# Side-chain swaps in an antibody Fv against a HicB-like antitoxin

The target was a bacterial protein containing a HicB-like antitoxin domain.

Target sequence: MHQYVVIYERPEGALNWGAYVPDLPGCIAVGDSLDEVKAEMATAIALHLEALQRHGYAIPLPSSVAGTVSVA

Starting Fv (heavy chain H:, light chain L:, each numbered sequentially): VH: QVQLVQSGAEVKKPGASVKVSCKASGYTFTLSWIHWVRQAPGQGLEWMGYIAFLDGNTKYHQNFKDRVTMTRDTSISTAYMELSRLRSDDTAVYYCAREYASSGSSYTMDYWGQGTTVTVSS VL: DIVMSQSPSSLSASVGDRVTITCKSSQSLYLSDMNLNRLAWYQQKPGKSPKLLIYWGSKLESGVPDRFSGSGSGTDFTLTISSLQPEDFATYYCQQYLNGSTFGQGTKLEIK

Folding the sequences together gives this model.
Amino acid sequence: MHQYVVIYERPEGALNWGAYVPDLPGCIAVGDSLDEVKAEMATAIALHLEALQRHGYAIPLPSSVAGTVSVA
Amino acid sequence: QVQLVQSGAEVKKPGASVKVSCKASGYTFTLSWIHWVRQAPGQGLEWMGYIAFLDGNTKYHQNFKDRVTMTRDTSISTAYMELSRLRSDDTAVYYCAREYASSGSSYTMDYWGQGTTVTVSS
Amino acid sequence: DIVMSQSPSSLSASVGDRVTITCKSSQSLYLSDMNLNRLAWYQQKPGKSPKLLIYWGSKLESGVPDRFSGSGSGTDFTLTISSLQPEDFATYYCQQYLNGSTFGQGTKLEIK
């Protein structure tokens, strides 16, 4: 089982949510709400990995960890 | 507004080569491929192969592997298909088509160029 | 090569008819891990580029009317037009995209 870090974002002025996967460049999802984008990312990752495999590419292993740092 | 715009019609003699260009625009060229498909007059679609935009990796159909070369120039977002040692049965319309790896996409040929007519006559 | 066989080669029909076109592959196109088939349908009008209609066997491409539908799995697939419109007279191709790509020979749909 592989777990990929996902970054969810809503840039200032954007109407929609986006997400990307640091360890899978080009693997993205867009949606009207955060919940929608979260649901779409599982499918997006699976399709991305399948496309890499179908075209003979090695599957990148997860190599990122998400964290937070509190600042005053 | 994805667009694939191909080079103009070509007339060639047997034994010559032809190089068709396909300029892609309107999308992010991360994980994507350009396929080439040809169609002889009155005939069906015949897949020739693809090239990956990112690294130039190619896959050619067995029938063309000895005569086709696919390349790309990422600086101008353009793919090329060159077919050598032309013969009369290479007369066809040659299409480029994109495969794009993105959420919600088909992962097959969703946008096609307008086609390039290549006529090979002795 | 995975061979794709379409039936029929040609078909005459009237506006309003329900039309079915079948496609058979020499190998299964089903991906069990994803519950998807690597099968697509295209429409092509004379002098025009092919247009993607259906992918993954049954998923409708954006902007394609819902009178078009795809069904089947594994080796046997069907394209259905539920109520034929004047603009639907064209040639239809199935395509496998599991290993390289192969197109069926096409089905020409003509107005009666």
């Amino acid at each position: 089982m592989h777990q990929y870090v996902v970054i969810y974002e809503r840039p200032e002025g954007a109407l929609n949510w986006g997400a990307y996967v640091p360890d899978l460049p080009g693997c993205i999802a867009v949606g009207d709400s955060l919940d929608e984008v979260k649901a779409e990312m599982a499918t997006a990752i699976a399709l991305h990995l399948e496309a890499l495999q179908r075209h003979g590419y090695a599957i990148p292993l997860p190599s990122s960890v998400a964290g937070t740092v509190s600042v005053a | 507004q994805v667009q694939l715009v191909q080079s103009g019609a070509e007339v060639k003699k047997p034994g010559a080569s032809v190089k068709v260009s396909c300029k892609a625009s309107g999308y992010t060229f991360t994980l994507s491929w350009i396929h080439w498909v040809r169609q002889a007059p009155g005939q069906g679609l015949e897949w020739m192969g693809y090239i990956a935009f990112l690294d130039g990796n190619t896959k050619y159909h067995q029938n063309f592997k000895d005569r086709v070369t696919m390349t790309r120039d990422t600086s101008i977002s353009t793919a090329y298909m060159e077919l050598s040692r032309l013969r009369s049965d290479d007369t066809a319309v040659y299409y480029c088509a994109r495969e794009y790896a993105s959420s919600g996409s088909s992962y097959t040929m969703d946008y096609w160029g307008q086609g390039t007519t290549v006529t090979v006559s002795s | 090569d995975i061979v794709m066989s379409q039936s029929p080669s040609s078909l005459s029909a009237s506006v309003g008819d329900r039309v079915t076109i079948t496609c058979k592959s020499s190998q299964s196109l089903y991906l069990s891990d994803m519950n998807l088939n690597r099968l697509a349908w295209y429409q092509q009008k004379p002098g025009k580029s092919p247009k993607l209609l259906i992918y993954w066997g049954s998923k409708l491409e954006s902007g394609v009317p819902d009178r078009f539908s795809g069904s089947g799995s594994g080796t046997d697939f069907t394209l259905t037009i539920s109520s034929l419109q004047p603009e639907d007279f064209a040639t239809y191709y199935c395509q496998q995209y599991l290993n390289g790509s192969t197109f069926g020979q096409g089905t020409k749909l003509e107005i009666k």

Every structure and binding outcome here came from computation, not from experiment.

## Mutant 1: H:L31D + H:D55N

In the starting design, the first parent, H:L31 in CDR-H1 rested against target H48 and L52, while H:D55 in CDR-H2 hydrogen-bonded to target Y57. With both swapped, predicted affinity fell, and the parent was kept.

The mutant could not be placed reliably on the target, so its contacts were unknown. Burying a charge where leucine had been may have been costly, though the second swap could also have contributed.

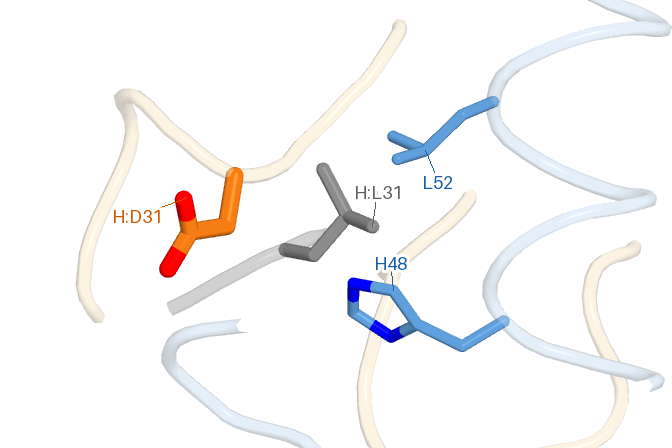
H:L31D is shown with target H48 and L52, with the old side chain in gray, the new one in orange and target residues in blue. Dashes in these pictures mark polar contacts in a single prediction; the description keeps to bonds found in a majority of the models.

## Mutant 2: H:E99L + H:Y107W

Both positions lay in CDR-H3. H:E99 formed a salt bridge with target R54 and a hydrogen bond to H55, and H:Y107 covered target L47 and A51. The pair was computed to be unfavorable and was dropped.

No dependable binding geometry emerged. Leucine could make neither of glutamate's polar interactions, and tryptophan may have fitted the tyrosine's space poorly.

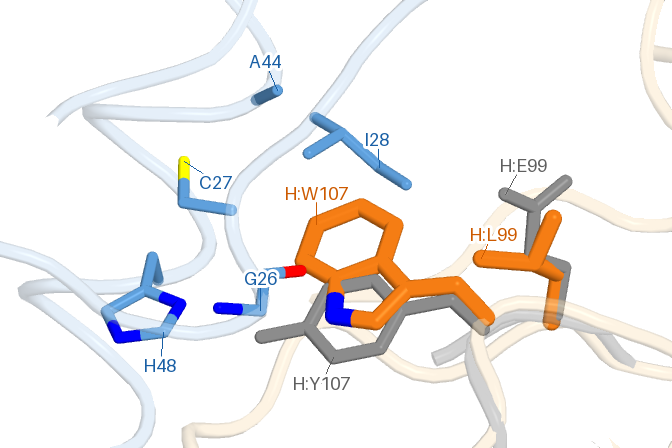
H:E99L + H:Y107W appears with target G26, C27, I28, A44 and H48, the parent overlaid on the mutant's pose.

## Mutant 3: H:A52V + H:Y107V

H:A52 in CDR-H2 only grazed target Y57, whereas H:Y107 lay against target L47 and A51. This mutant was a poorer predicted binder, so the parent stayed.

Its placement was uncertain. Valine may have been too short to replace the tyrosine ring, and any separate effect of H:A52V was hidden by the pairing.

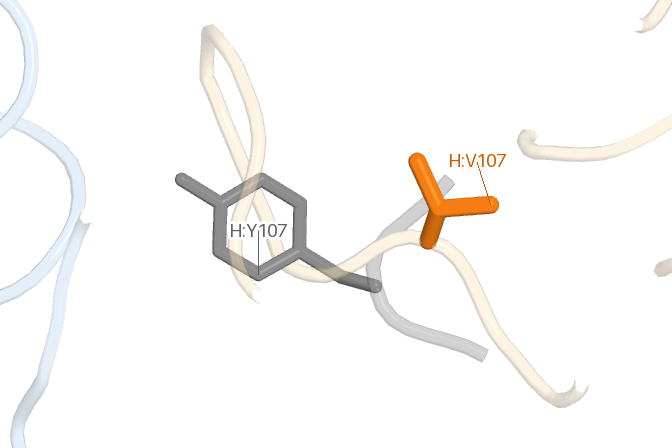
H:Y107V is shown with the parent overlaid on the mutant's pose and no target residue near enough to draw.

## Mutant 4: H:W33Y + L:E61H

H:W33 in CDR-H1 pressed against target H55 and Y57, while L:E61 in CDR-L2 had no consistent target contact. The predicted effect was negative, and neither swap was kept.

The modelled complex was too uncertain to read. Shrinking the tryptophan's broad aromatic face seemed the likelier cause, since only that residue had engaged the target.

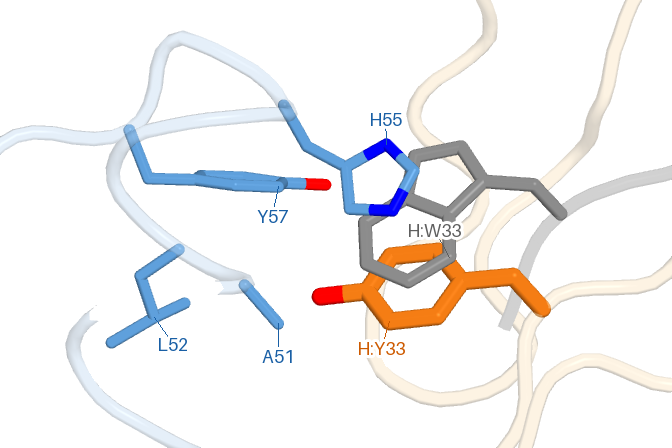
H:W33Y is drawn with target A51, L52, H55 and Y57.

## Mutant 5: H:E99G + L:R38F

H:E99 paired with target R54. L:R38 in CDR-L1 formed a salt bridge with target E50 and also leaned on R54, despite their like charges. The mutant was expected to be a weaker binder and was set aside.

No convincing pose was found. Both swaps removed a charged partner of the target helix, which plausibly outweighed any relief of repulsion between the arginines.

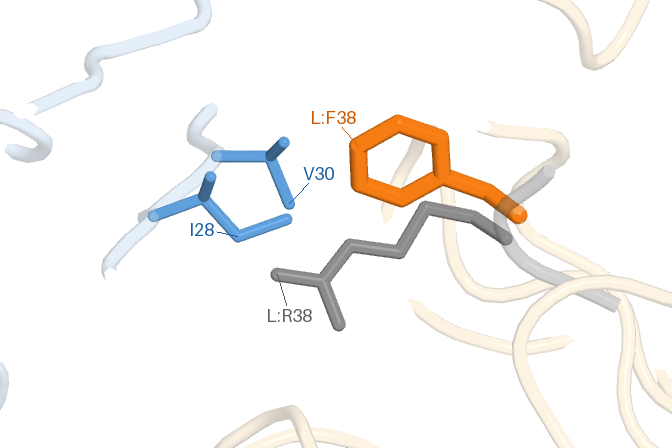
L:R38F appears with target I28 and V30, the parent superimposed on the mutant's pose.

## Mutant 6: H:N57T + H:S103W

H:N57 in CDR-H2 brushed target H55 and Y57, and H:S103 in CDR-H3 sat against target A29. Predicted affinity fell, leaving the parent in place.

New contacts could not be assigned with confidence. Tryptophan may have crowded a spot where serine let the loop approach closely, although the threonine was not tested alone.

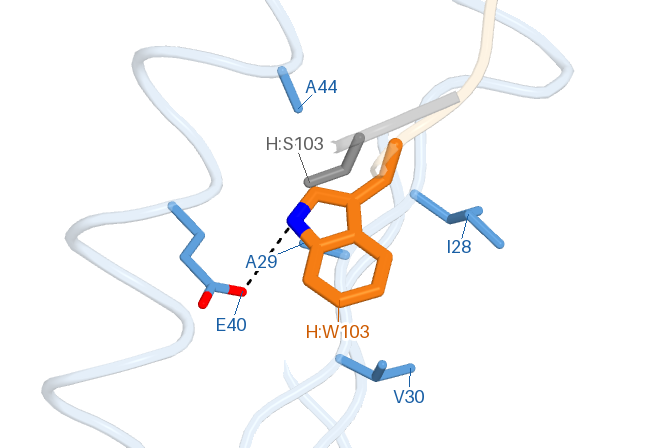
H:S103W is shown with target I28, A29, V30, E40 and A44.

## Mutant 7: H:D55R + L:R38G

H:D55 hydrogen-bonded to target Y57, and L:R38 contacted target E50 and R54. The combination was computed to be unfavorable and went no further.

The binding mode was unresolved. Arginine could not accept a hydrogen bond as aspartate could, and glycine offered no side chain, so both chains may have lost grip.

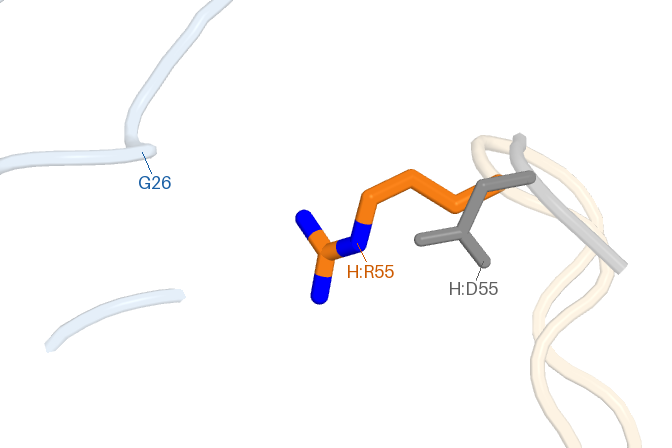
H:D55R appears with target G26, the parent overlaid on the mutant's pose.

## Mutant 8: H:L31N + H:S103P

H:L31 touched target H48 and L52, while H:S103 met target A29. Swapping them gave a poorer predicted binder, which was discarded.

There was no trustworthy pose to inspect. Asparagine, like aspartate earlier, made a hydrophobic contact polar. Proline removed a backbone NH and restricted the loop's shape, so either swap could have been responsible.

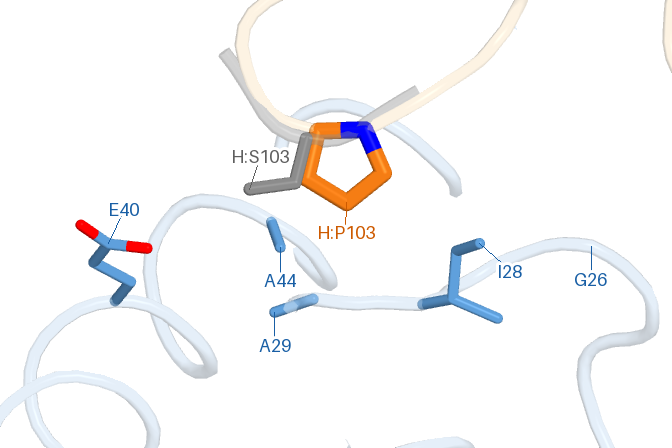
H:S103P is drawn with target G26, I28, A29, E40 and A44.

## Mutant 9: H:W33H + L:R38K

H:W33 lay against target H55 and Y57, and L:R38 paired with target E50. These swaps preserved an aromatic ring and a positive charge. Their predicted effect was negative, and the parent remained.

The mutant's position on the target was unclear. Chemical class alone was apparently insufficient: histidine offered less surface than tryptophan, and lysine lacked arginine's flat guanidinium group.

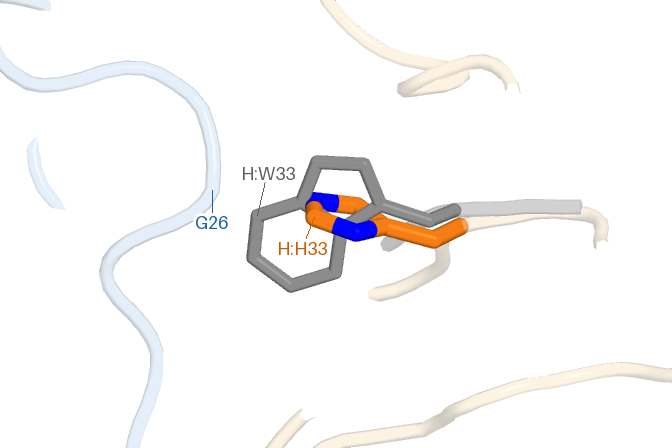
H:W33H appears with target G26, the parent superimposed on the mutant's pose.

## Mutant 10: H:W33Y + L:R38L

The same positions changed again, with H:W33 originally on target H55 and Y57, and L:R38 on target E50 and R54. Predicted affinity fell, and the pair was dropped.

Contacts again could not be established. Every mutant with a smaller ring at H:33 had fared worse, suggesting a preference for tryptophan, though each carried another swap.

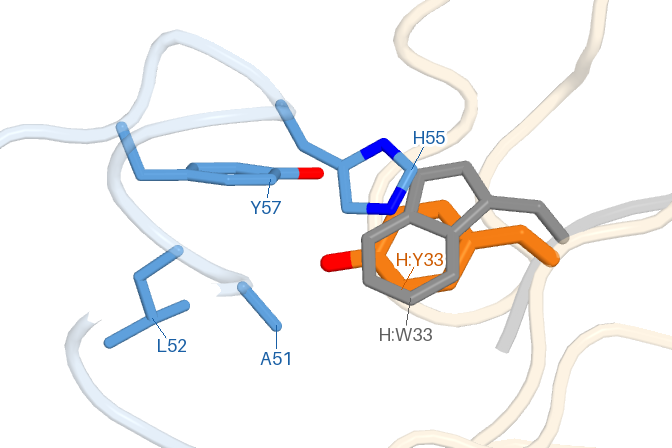
H:W33Y is shown with target A51, L52, H55 and Y57.

## Mutant 11: H:D55T + H:Y107R

H:D55 made a hydrogen bond to target Y57, and H:Y107 covered target L47 and A51. This mutant was expected to bind more weakly than the parent and did not replace it.

Its pose was unreliable. Arginine would have brought charge to a nonpolar patch, and threonine may not have reached the target tyrosine's hydroxyl.

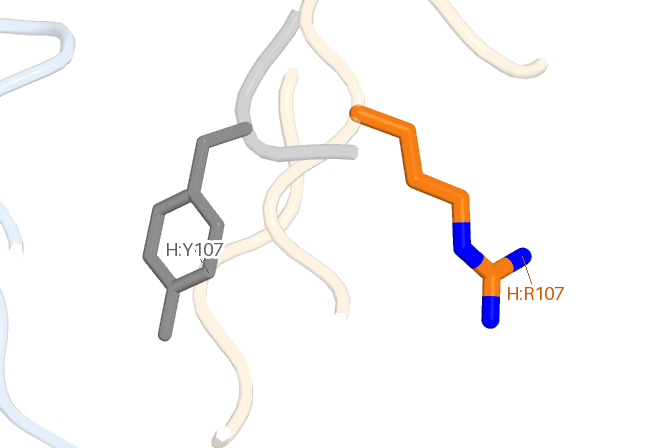
H:Y107R is shown with the parent overlaid on the mutant's pose and no target residue within drawing distance.

## Mutant 12: L:R38A + L:L98D

L:R38 engaged target E50 and R54, while L:L98 in CDR-L3 only skimmed R54. The swaps were computed to be unfavorable, and the parent was retained.

No well-defined complex resulted. An acid near target R54 could in principle have attracted it, but any such gain apparently did not offset trimming L:R38 to a methyl group.

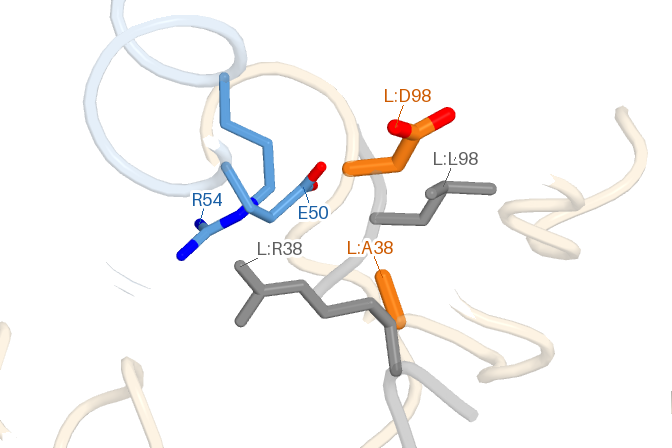
L:R38A + L:L98D is drawn with target E50 and R54.

## Mutant 13: H:Y50H + H:E99N

H:Y50 in CDR-H2 and H:E99 both touched and hydrogen-bonded to target H55, and the glutamate also paired with target R54. The result was a poorer predicted binder, which was not carried forward.

The new geometry was uncertain. Both replacements were polar but shorter, so they may have fallen short of target H55, and asparagine could not form a salt bridge.

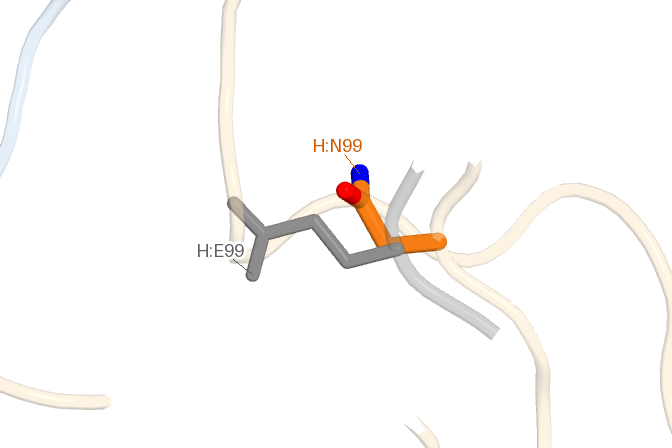
H:E99N is shown with the parent superimposed on the mutant's pose and no target residue close enough to include.

## Mutant 14: H:A101L + L:M34L

H:A101 in CDR-H3 made only glancing contact with target G26 and A51. L:M34 in CDR-L1 rested on target A46, L47 and E50. Predicted affinity rose sharply, and this mutant became the parent.

H:L101 reached target H48 and L52, taking over from H:L31, which now met target P25. H:S103 left target A29 and formed a backbone-to-backbone hydrogen bond with G26, whose backbone also bonded to H:S102. L:L34 kept methionine's partners.

The larger side chain at H:101 probably filled a gap and settled CDR-H3 against the target loop, but the two swaps were never separated.

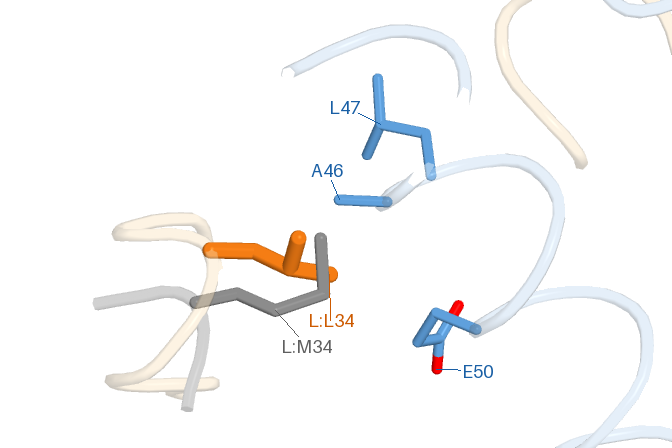
L:M34L appears with target A46, L47 and E50.

## Mutant 15: H:S105G + L:Y97D

H:S105 in CDR-H3 had no lasting target contact, and L:Y97 in CDR-L3 just grazed target R54. The predicted effect was positive, so both swaps joined the parent.

The contacts did not explain this: H:G105 still lacked a steady partner, and L:D97 only brushed R54. Longer-range attraction to that arginine, or glycine's extra backbone freedom, might have helped.

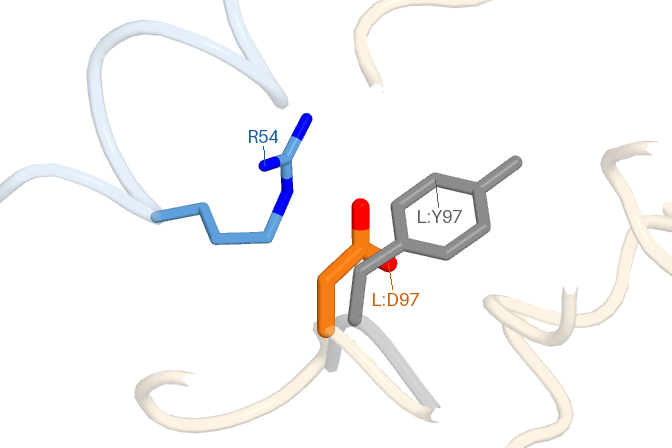
L:Y97D is shown with target R54.

## Mutant 16: H:A52L + H:S102I

H:A52 scarcely reached target Y57, and H:S102 hydrogen-bonded to the backbone of target G26. The mutant was expected to be a stronger binder, and both swaps were kept.

H:L52 now lay against target Y57, while H:I102 traded serine's hydrogen bond for packing against target G26 and I28. Elsewhere, H:N57 gained a hydrogen bond to target Y57, L:D97 formed a salt bridge with target R54, and L:R38 pressed against that same arginine. H:W33 lost a hydrogen bond it had made to target H55 in the parent.

Added nonpolar contact plausibly outweighed the lost bonds, though neither swap could be credited alone. The similar H:A52V had come with loss of the H:Y107 ring, which may explain its different outcome.

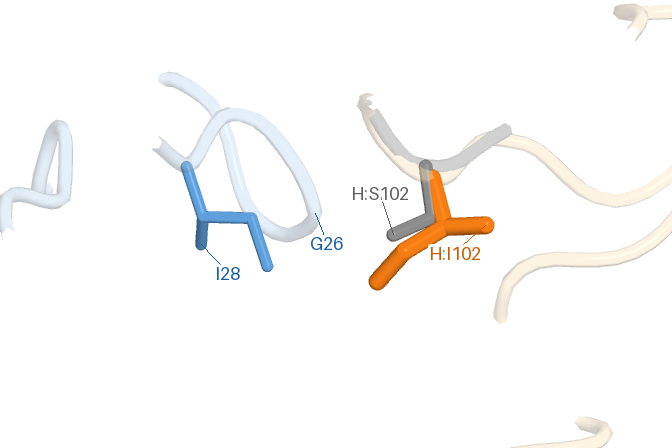
H:S102I is drawn with target G26 and I28.

## The final design

Mutant 16 was the best overall and a far better predicted binder than the start. It carried H:A52L + H:A101L + H:S102I + H:S105G + L:M34L + L:Y97D.

Final sequence: VH: QVQLVQSGAEVKKPGASVKVSCKASGYTFTLSWIHWVRQAPGQGLEWMGYILFLDGNTKYHQNFKDRVTMTRDTSISTAYMELSRLRSDDTAVYYCAREYLISGGSYTMDYWGQGTTVTVSS VL: DIVMSQSPSSLSASVGDRVTITCKSSQSLYLSDLNLNRLAWYQQKPGKSPKLLIYWGSKLESGVPDRFSGSGSGTDFTLTISSLQPEDFATYYCQQDLNGSTFGQGTKLEIK

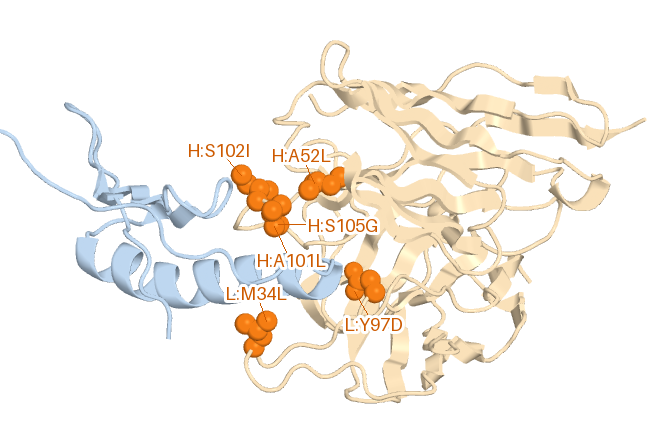
The whole final complex is shown with the target in pale blue, the binder in pale orange and side chains that differ from the start as orange spheres.

## What this target wanted from a binder

The predictions favored larger aliphatic side chains at several spots where small ones had been: H:L101 against target H48, H:I102 against target G26 and I28, and H:L52 against target Y57. They also favored nonpolar cover around target L47, supplied by H:Y107, L:L34 and L:W56.

Around target H55 and Y57, the preferred design combined the aromatic faces of H:W33 and H:Y50 with hydrogen bonds from H:E99, H:D55 and H:N57. Target R54 was matched by the acids H:E99 and L:D97. Small, polar H:S103 bonded to the backbone of target G26 and I28.

Changes to avoid, by these predictions, included smaller rings at H:33 or H:50, polar residues at H:31, tryptophan or proline at H:103, and the replacements tried for H:D55, H:E99 and H:Y107. Every mutant lacking L:R38 also fared worse, although its salt bridge to target E50 was absent from the final model, so its shape may have mattered too. Because all swaps came in pairs, each single-position preference remained an inference.